Designing a nanobody against ribosomal RNA large subunit methyltransferase H

Target, bacterial ribosomal RNA large subunit methyltransferase H: MRVEILMVGKYTDKPYRELVDEYLGRCRGRLAVSVVHCRDEAEIRRRIENAERVVALDERGKVLDSMKFAGWISGILRSGLNKLVICLGPSAGLAADIKAAAHEKLALSSFTLNHQLALLVLAEQLYRGLSILAGEPYHKA

Starting nanobody, numbered sequentially along the chain: QVQLVETGGGLVQPGGSLRLSCTASGFTISNKAMTWYRQAPGKQRELVAVILPGGSVANYTDSVRGRFTISRDNTKNMVYLQMNSLKPEDTAVYYCNVLFSDSWGQGTQVTVSS

Predicted starting complex, target first:
Amino acid sequence: MRVEILMVGKYTDKPYRELVDEYLGRCRGRLAVSVVHCRDEAEIRRRIENAERVVALDERGKVLDSMKFAGWISGILRSGLNKLVICLGPSAGLAADIKAAAHEKLALSSFTLNHQLALLVLAEQLYRGLSILAGEPYHKA
Amino acid sequence: QVQLVETGGGLVQPGGSLRLSCTASGFTISNKAMTWYRQAPGKQRELVAVILPGGSVANYTDSVRGRFTISRDNTKNMVYLQMNSLKPEDTAVYYCNVLFSDSWGQGTQVTVSS
Repeated sequence: MRVEILMVGKYTDKPYRELVDEYLGRCRGRLAVSVVHCRDEAEIRRRIENAERVVALDERGKVLDSMKFAGWISGILRSGLNKLVICLGPSAGLAADIKAAAHEKLALSSFTLNHQLALLVLAEQLYRGLSILAGEPYHKA
Repeated sequence: QVQLVETGGGLVQPGGSLRLSCTASGFTISNKAMTWYRQAPGKQRELVAVILPGGSVANYTDSVRGRFTISRDNTKNMVYLQMNSLKPEDTAVYYCNVLFSDSWGQGTQVTVSS
């Protein structure tokens, strides 16, 4: 199972990039997660056009707490999918047609997050969800 | 030749219903996400609905959610838009397309007028 996180542009702030890489690195062996920095939304459209499963991160999407998010990850891992694509929009949000192409819409938080922080939160929650599923002590709240 | 033909438009009173049909030829829609767009006079073309391959997931623009239903029949190579509770704001030319395609047919006119 592979997860590709698509986002427009690059996160330029080194502390965010390093933390994202750290959390995604911790997922290795259980979930192969990578970030694809797309030039524009046209590249997102090309990558999701024939994708097996697409999730859009949208603040109006379904909000999950960490336990429900772990359950969602469990469902994805049991689904038999080869690849999951997660679209992370720019500050103005994903275009309507990209969101409409998604199989699901999720929100990371009831708060509005900038896109670099949203990427970090997603990376951390993916790792936390895997830890919950494995019964590991990372998740304490 | 690859072609999408929209039919079923017409004049209807507010609160009325219409069903639009889209017939695809020259390609098979079964593995493609299919869309309806509309263009009102003086406005840009806007997304109305998307139905994903397999037909189990459909997404709608907010202004039509709960009133319009997109569906597909892959064996007939057709896409439909059931429009209920029509409002004057729904007056537009309606176009069927493959998601992300920029090739447009002639569309079908829907006019909602008292």

Nothing here was measured; every structure and outcome comes from a computational prediction.

1. L52F/V57K/F100G makes predicted binding much weaker than for the starting design, our first baseline. In that design, the binder's CDR3 residue Phe100 rests against target Arg45, Ile48, Glu49 and Asp97. In CDR2, Leu52 sits on target Ala101 and His103, and Val57 grazes Ala102 and His103. The mutant cannot be placed reliably. Losing the aromatic ring is a plausible cause, but the three mutations cannot be separated.

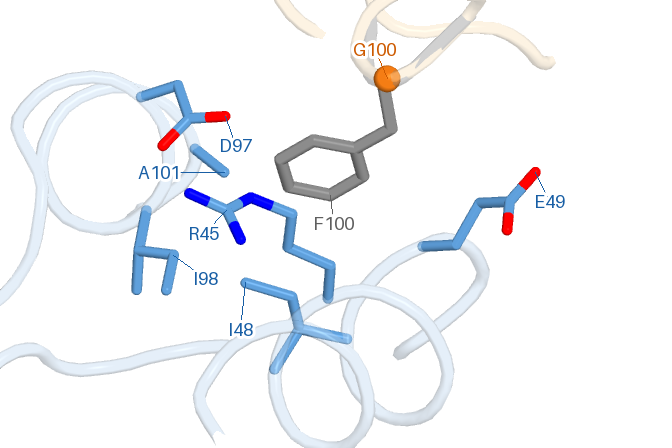
F100G overlaid on the baseline pose near target Arg45, Ile48, Glu49 and Asp97, with the old side chain gray, the new residue orange and target residues blue. Dashes in these pictures mark polar contacts in a single prediction; some don't hold up in repeat predictions, and the text doesn't count them.

2. L99T is strongly disfavored by the calculation. Leu99 in CDR3 lies against the target's helical Ala101, and with threonine no dependable binding mode emerges. The shorter, more polar side chain probably covers that alanine's methyl group poorly.

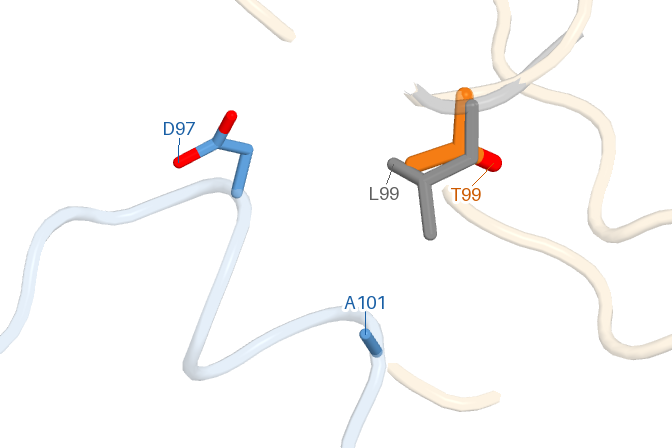
L99T overlaid on the baseline pose, beside target Asp97 and Ala101.

3. With L52A, predicted binding is reduced. Leucine reaches from CDR2 to target Ala101 and His103, whereas the alanine mutant has no well-defined position on the target. A lone methyl group seems too small to supply the same nonpolar contact.

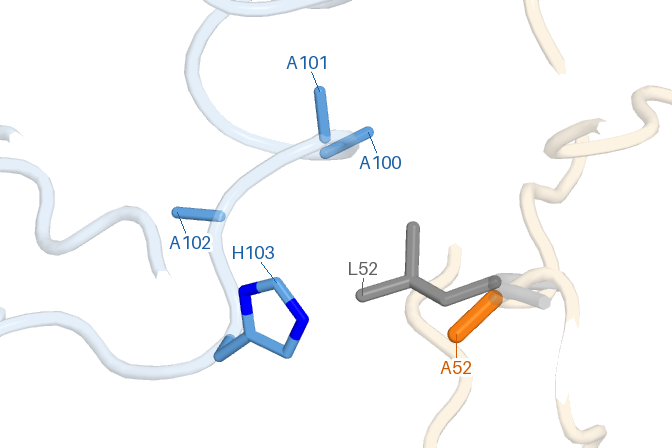
L52A overlaid on the baseline pose, with target Ala100 through His103.

4. V50I is expected to reduce affinity sharply. Val50 in CDR2 sits against target Ala100, and adding just one carbon leaves the complex uncertain. The chemistry hardly changes, which suggests that space is tight here.

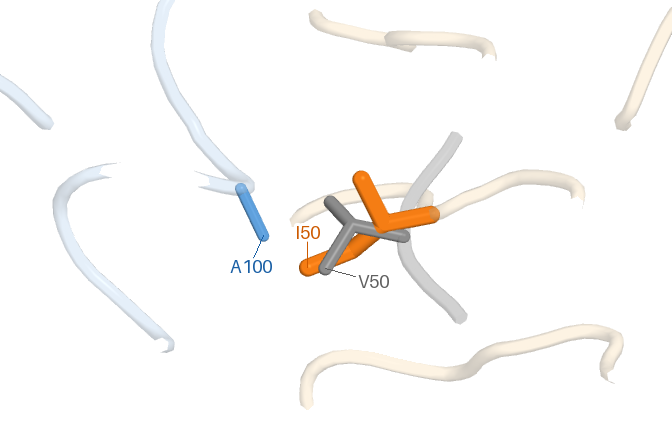
V50I next to target Ala100.

5. For L52V/N59D/F100Q, the modelled interaction gets much weaker. The baseline's Asn59, in CDR2, hydrogen bonds to the backbone of target Ala100 and Ala102, and also to Lys105. Aspartate lacks its side-chain hydrogen bond donor, valine shortens the reach of Leu52, and glutamine replaces the Phe100 ring with a polar group. Any of these could explain why no convincing complex is found.

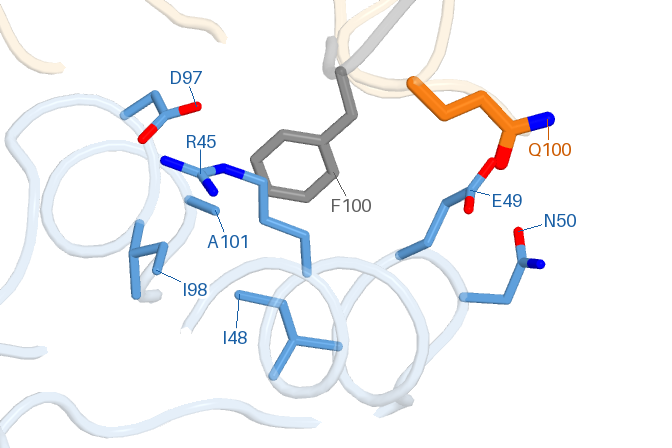
F100Q overlaid on the baseline pose, among target Arg45, Ile48, Glu49, Asp97 and Ile98.

6. L52M/N59R/F100L greatly reduces predicted binding. Binder positions 52 and 100 stay hydrophobic but change shape, while a long cation replaces the small amide that bonds to the target backbone. The mutant has no trustworthy placement, so the damage cannot be traced to a particular contact.

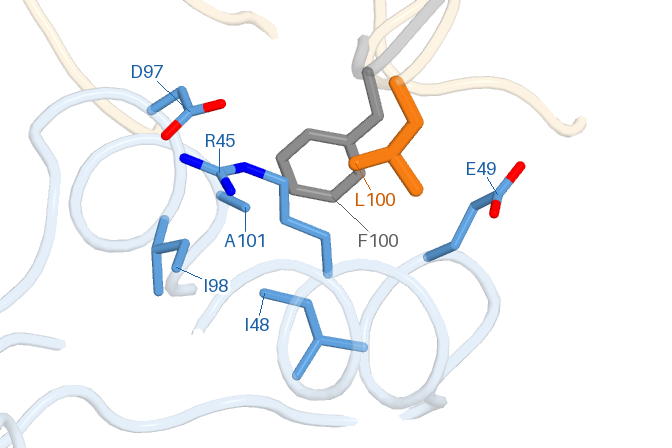
F100L overlaid on the baseline pose, among target Arg45, Ile48, Glu49, Asp97 and Ile98.

7. P53R improves predicted binding and becomes the baseline. Pro53 in CDR2 makes no steady contact, but arginine lies along target Asn50 and hydrogen bonds to the backbone of Asn50 and Ala51. Its length and hydrogen bond donors appear well suited to this loop, since loops often leave backbone carbonyls exposed. The binder's Phe100 also picks up a contact with target Ile98.

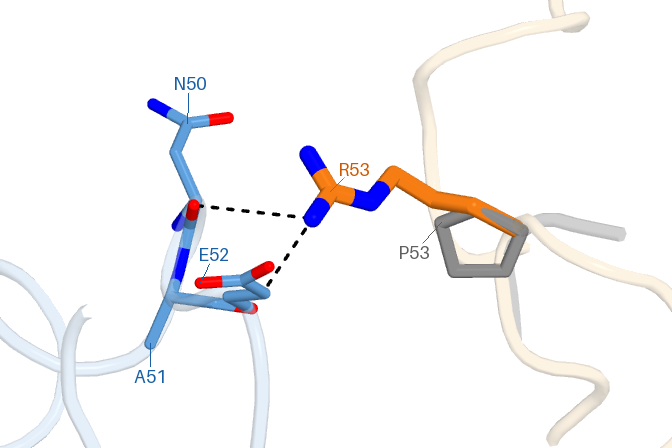
P53R beside target Asn50, Ala51 and Glu52.

8. N59S leaves predicted binding far weaker than in the new baseline. There, the binder's Asn59 still touches target Ala100 and bonds to the backbone of Ala100 and Ala102; with serine, the docking becomes unreliable. Serine can form hydrogen bonds, but is probably too short to reproduce the amide's geometry.

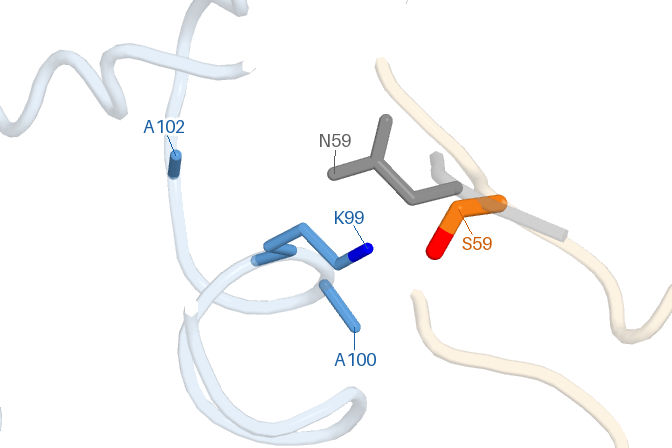
N59S with target Lys99, Ala100 and Ala102.

9. With V57I, predicted binding is essentially unchanged, and the baseline keeps valine. Both side chains rest against target His103 from CDR2, so the extra carbon seems to fit without adding much.

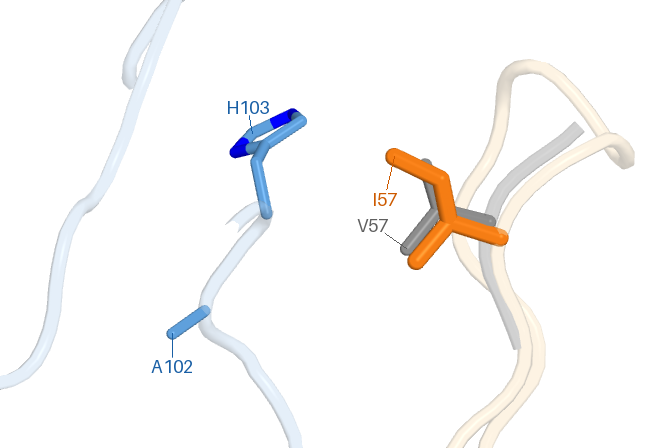
V57I beside target Ala102 and His103.

10. R53S is heavily disfavored by the calculation. It removes the arginine that bonds to the backbone of target Asn50 and Ala51, and the binder no longer settles into a clear orientation. Serine presumably cannot reach that loop. The starting proline docks without those bonds, however, so added flexibility in CDR2 may also matter.

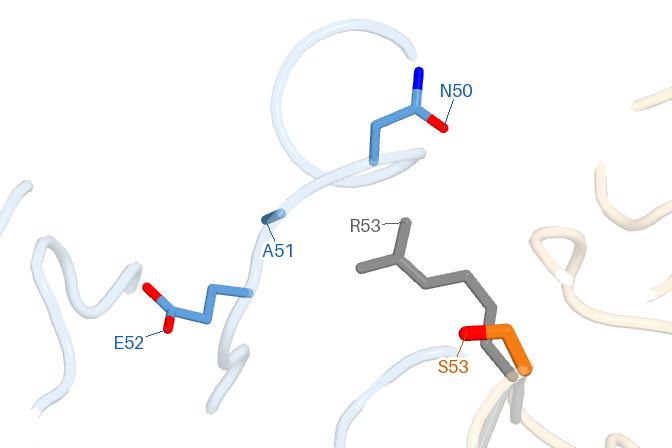
R53S overlaid on the baseline pose, with target Asn50, Ala51 and Glu52.

11. N59R, now on its own, is expected to reduce affinity greatly. The binder gives up the asparagine that bonds to target Ala100 and Ala102, and no credible arrangement replaces it. Arginine has donors to spare but may be too long for this spot. Together with N59S, this points to a need for asparagine's particular size and shape.

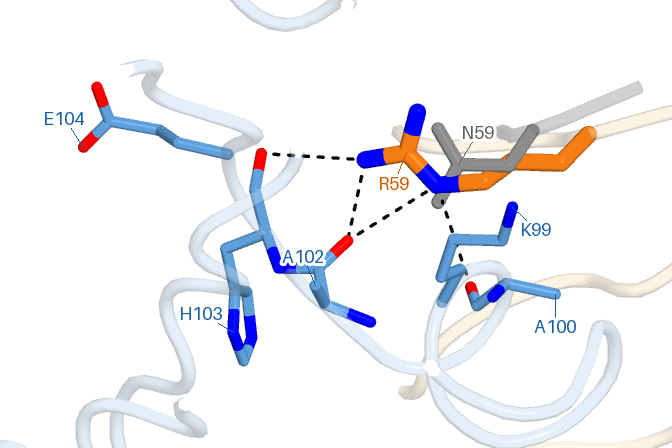
N59R with target Lys99, Ala100, Ala102, His103 and Glu104.

12. A33N makes the modelled interaction stronger and joins P53R in the baseline. Ala33 in CDR1 has no consistent contact, and asparagine only brushes target Glu49. An amide is a reasonable neighbor for a carboxylate, but so light a contact does not really explain the gain.

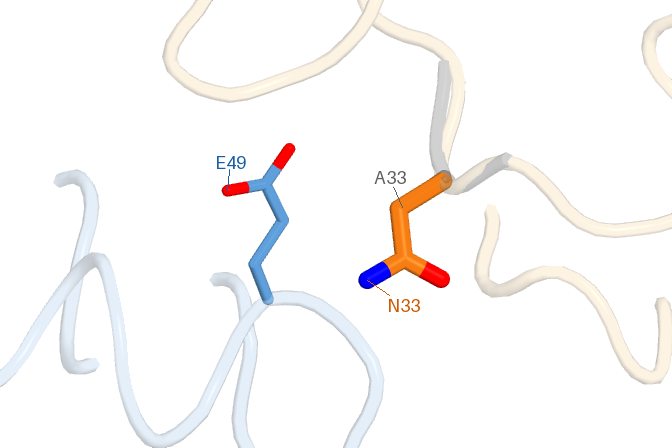
A33N near target Glu49.

13. Predicted binding is much weaker with L52P/V57I/A58T, all in CDR2. In the baseline, Leu52 covers target Ala101 and His103, Val57 skims Ala102 and His103, and Ala58 has no regular partner. The mutant's placement is uncertain. Since V57I alone is neutral in mutant 9, proline is the likeliest cause, as it removes leucine's bulk and constrains the backbone, though A58T cannot be excluded.

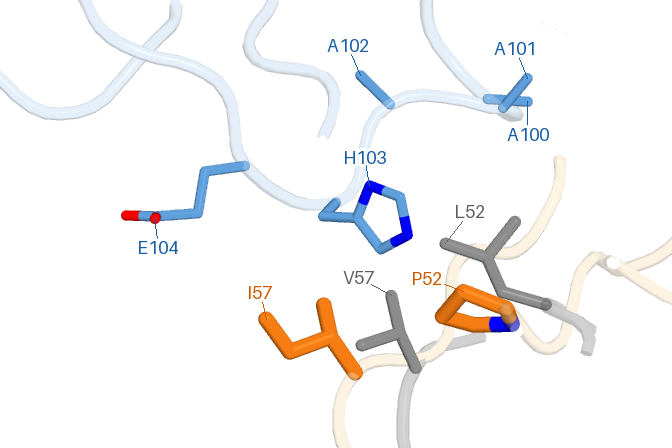
L52P and V57I with target Ala100 through Glu104.

14. F100Q alone reduces predicted binding drastically. The baseline's CDR3 ring lies between helical stretches of the target, contacting Arg45, Ile48, Glu49, Asp97 and Ala101. With glutamine there is no reliable complex. Despite its charged residues, this patch apparently prefers a broad nonpolar face that can cover Ile48 and the carbon portions of its neighbors.

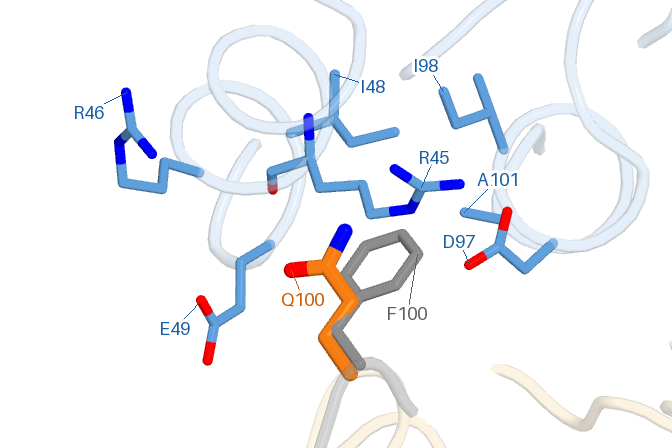
F100Q overlaid on the baseline pose, among target Arg45, Ile48, Glu49, Asp97 and Ala101.

15. V50A/G55T/V57I is favored by the calculation, and all three CDR2 mutations enter the baseline. The binder's Ala50 keeps valine's contact with target Ala100. Thr55 lightly touches target His103 where glycine has no steady contact, and Ile57 sits against that histidine, which valine only grazes in the preceding baseline. Elsewhere, framework Leu47 gains target Ala100 and CDR3 Leu99 gains target Asp97. A smaller residue 50 might let the surfaces settle closer, consistent with V50I, but no single mutation can be credited.

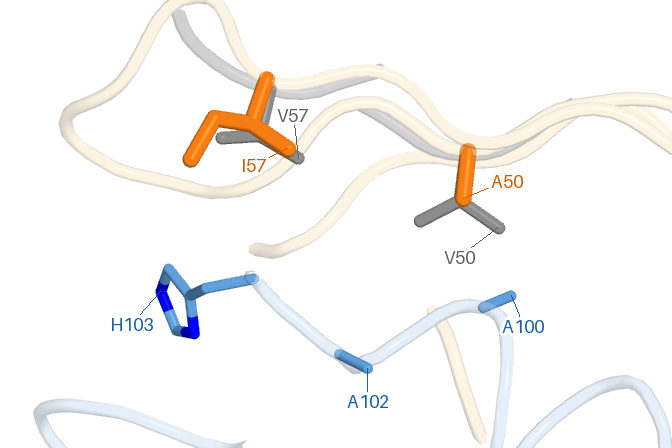
V57I and V50A with target Ala100, Ala102 and His103.

16. With A50V/R53L/F100I, the modelled interaction gets far weaker. Valine restores bulk against target Ala100, leucine cannot make arginine's hydrogen bonds to target Asn50 and Ala51, and isoleucine lacks the flat ring that meets target Ile48 and Ile98. No clear binding mode remains. The single mutants make binder positions 53 and 100 plausible causes, although their shares are unknown.

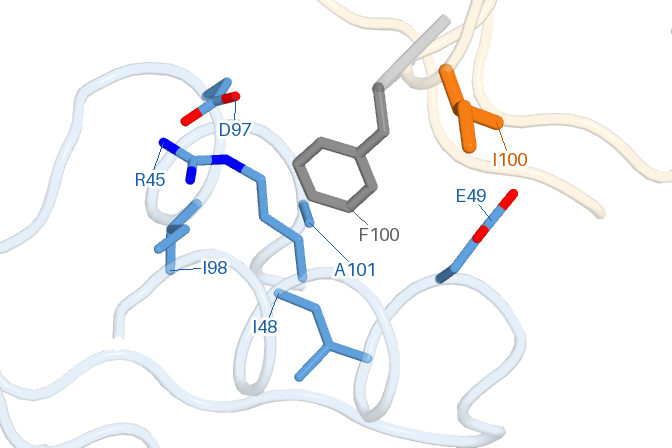
F100I overlaid on the baseline pose, among target Arg45, Ile48, Glu49, Asp97 and Ile98.

The best design overall is mutant 15, which carries A33N/V50A/P53R/G55T/V57I. Its interface is modelled with confidence, and its predicted binding is much stronger than that of the starting nanobody.

Final sequence: QVQLVETGGGLVQPGGSLRLSCTASGFTISNKNMTWYRQAPGKQRELVAAILRGTSIANYTDSVRGRFTISRDNTKNMVYLQMNSLKPEDTAVYYCNVLFSDSWGQGTQVTVSS

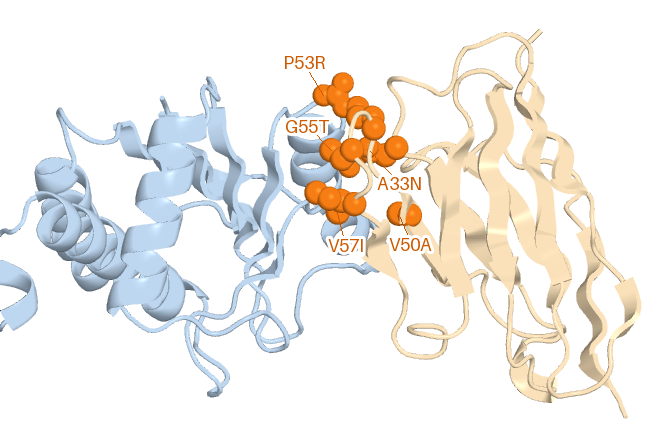
The whole final complex, with the target pale blue, the binder pale orange and side chains that differ from the start as orange spheres.

For this target, the predictions favor nonpolar contact with the helices and hydrogen bonds to the backbone in and beside the adjoining loops. The binder's nonpolar contacts come chiefly from aromatic Phe100 against target Ile48, Ile98 and their charged neighbors, Leu99 against Asp97 and Ala101, and Leu52 against Ala101 and His103. The hydrogen bonds call for a long donor, Arg53, to reach target Asn50 and Ala51, and a compact amide, Asn59, for target Ala100 and Ala102.

Around that core, the calculation favors Asn33 and, as a group, a small Ala50 with Thr55 and Ile57. Framework Asp62 forms a salt bridge with target Arg60, while framework Arg65 sits near the like-charged target Lys105; neither binder position is tested. The changes to avoid, according to the predictions, are enlarging binder residue 50 beyond valine, trimming Leu52 or Leu99, swapping Asn59 for a shorter or longer side chain, giving up Arg53, and removing the Phe100 ring.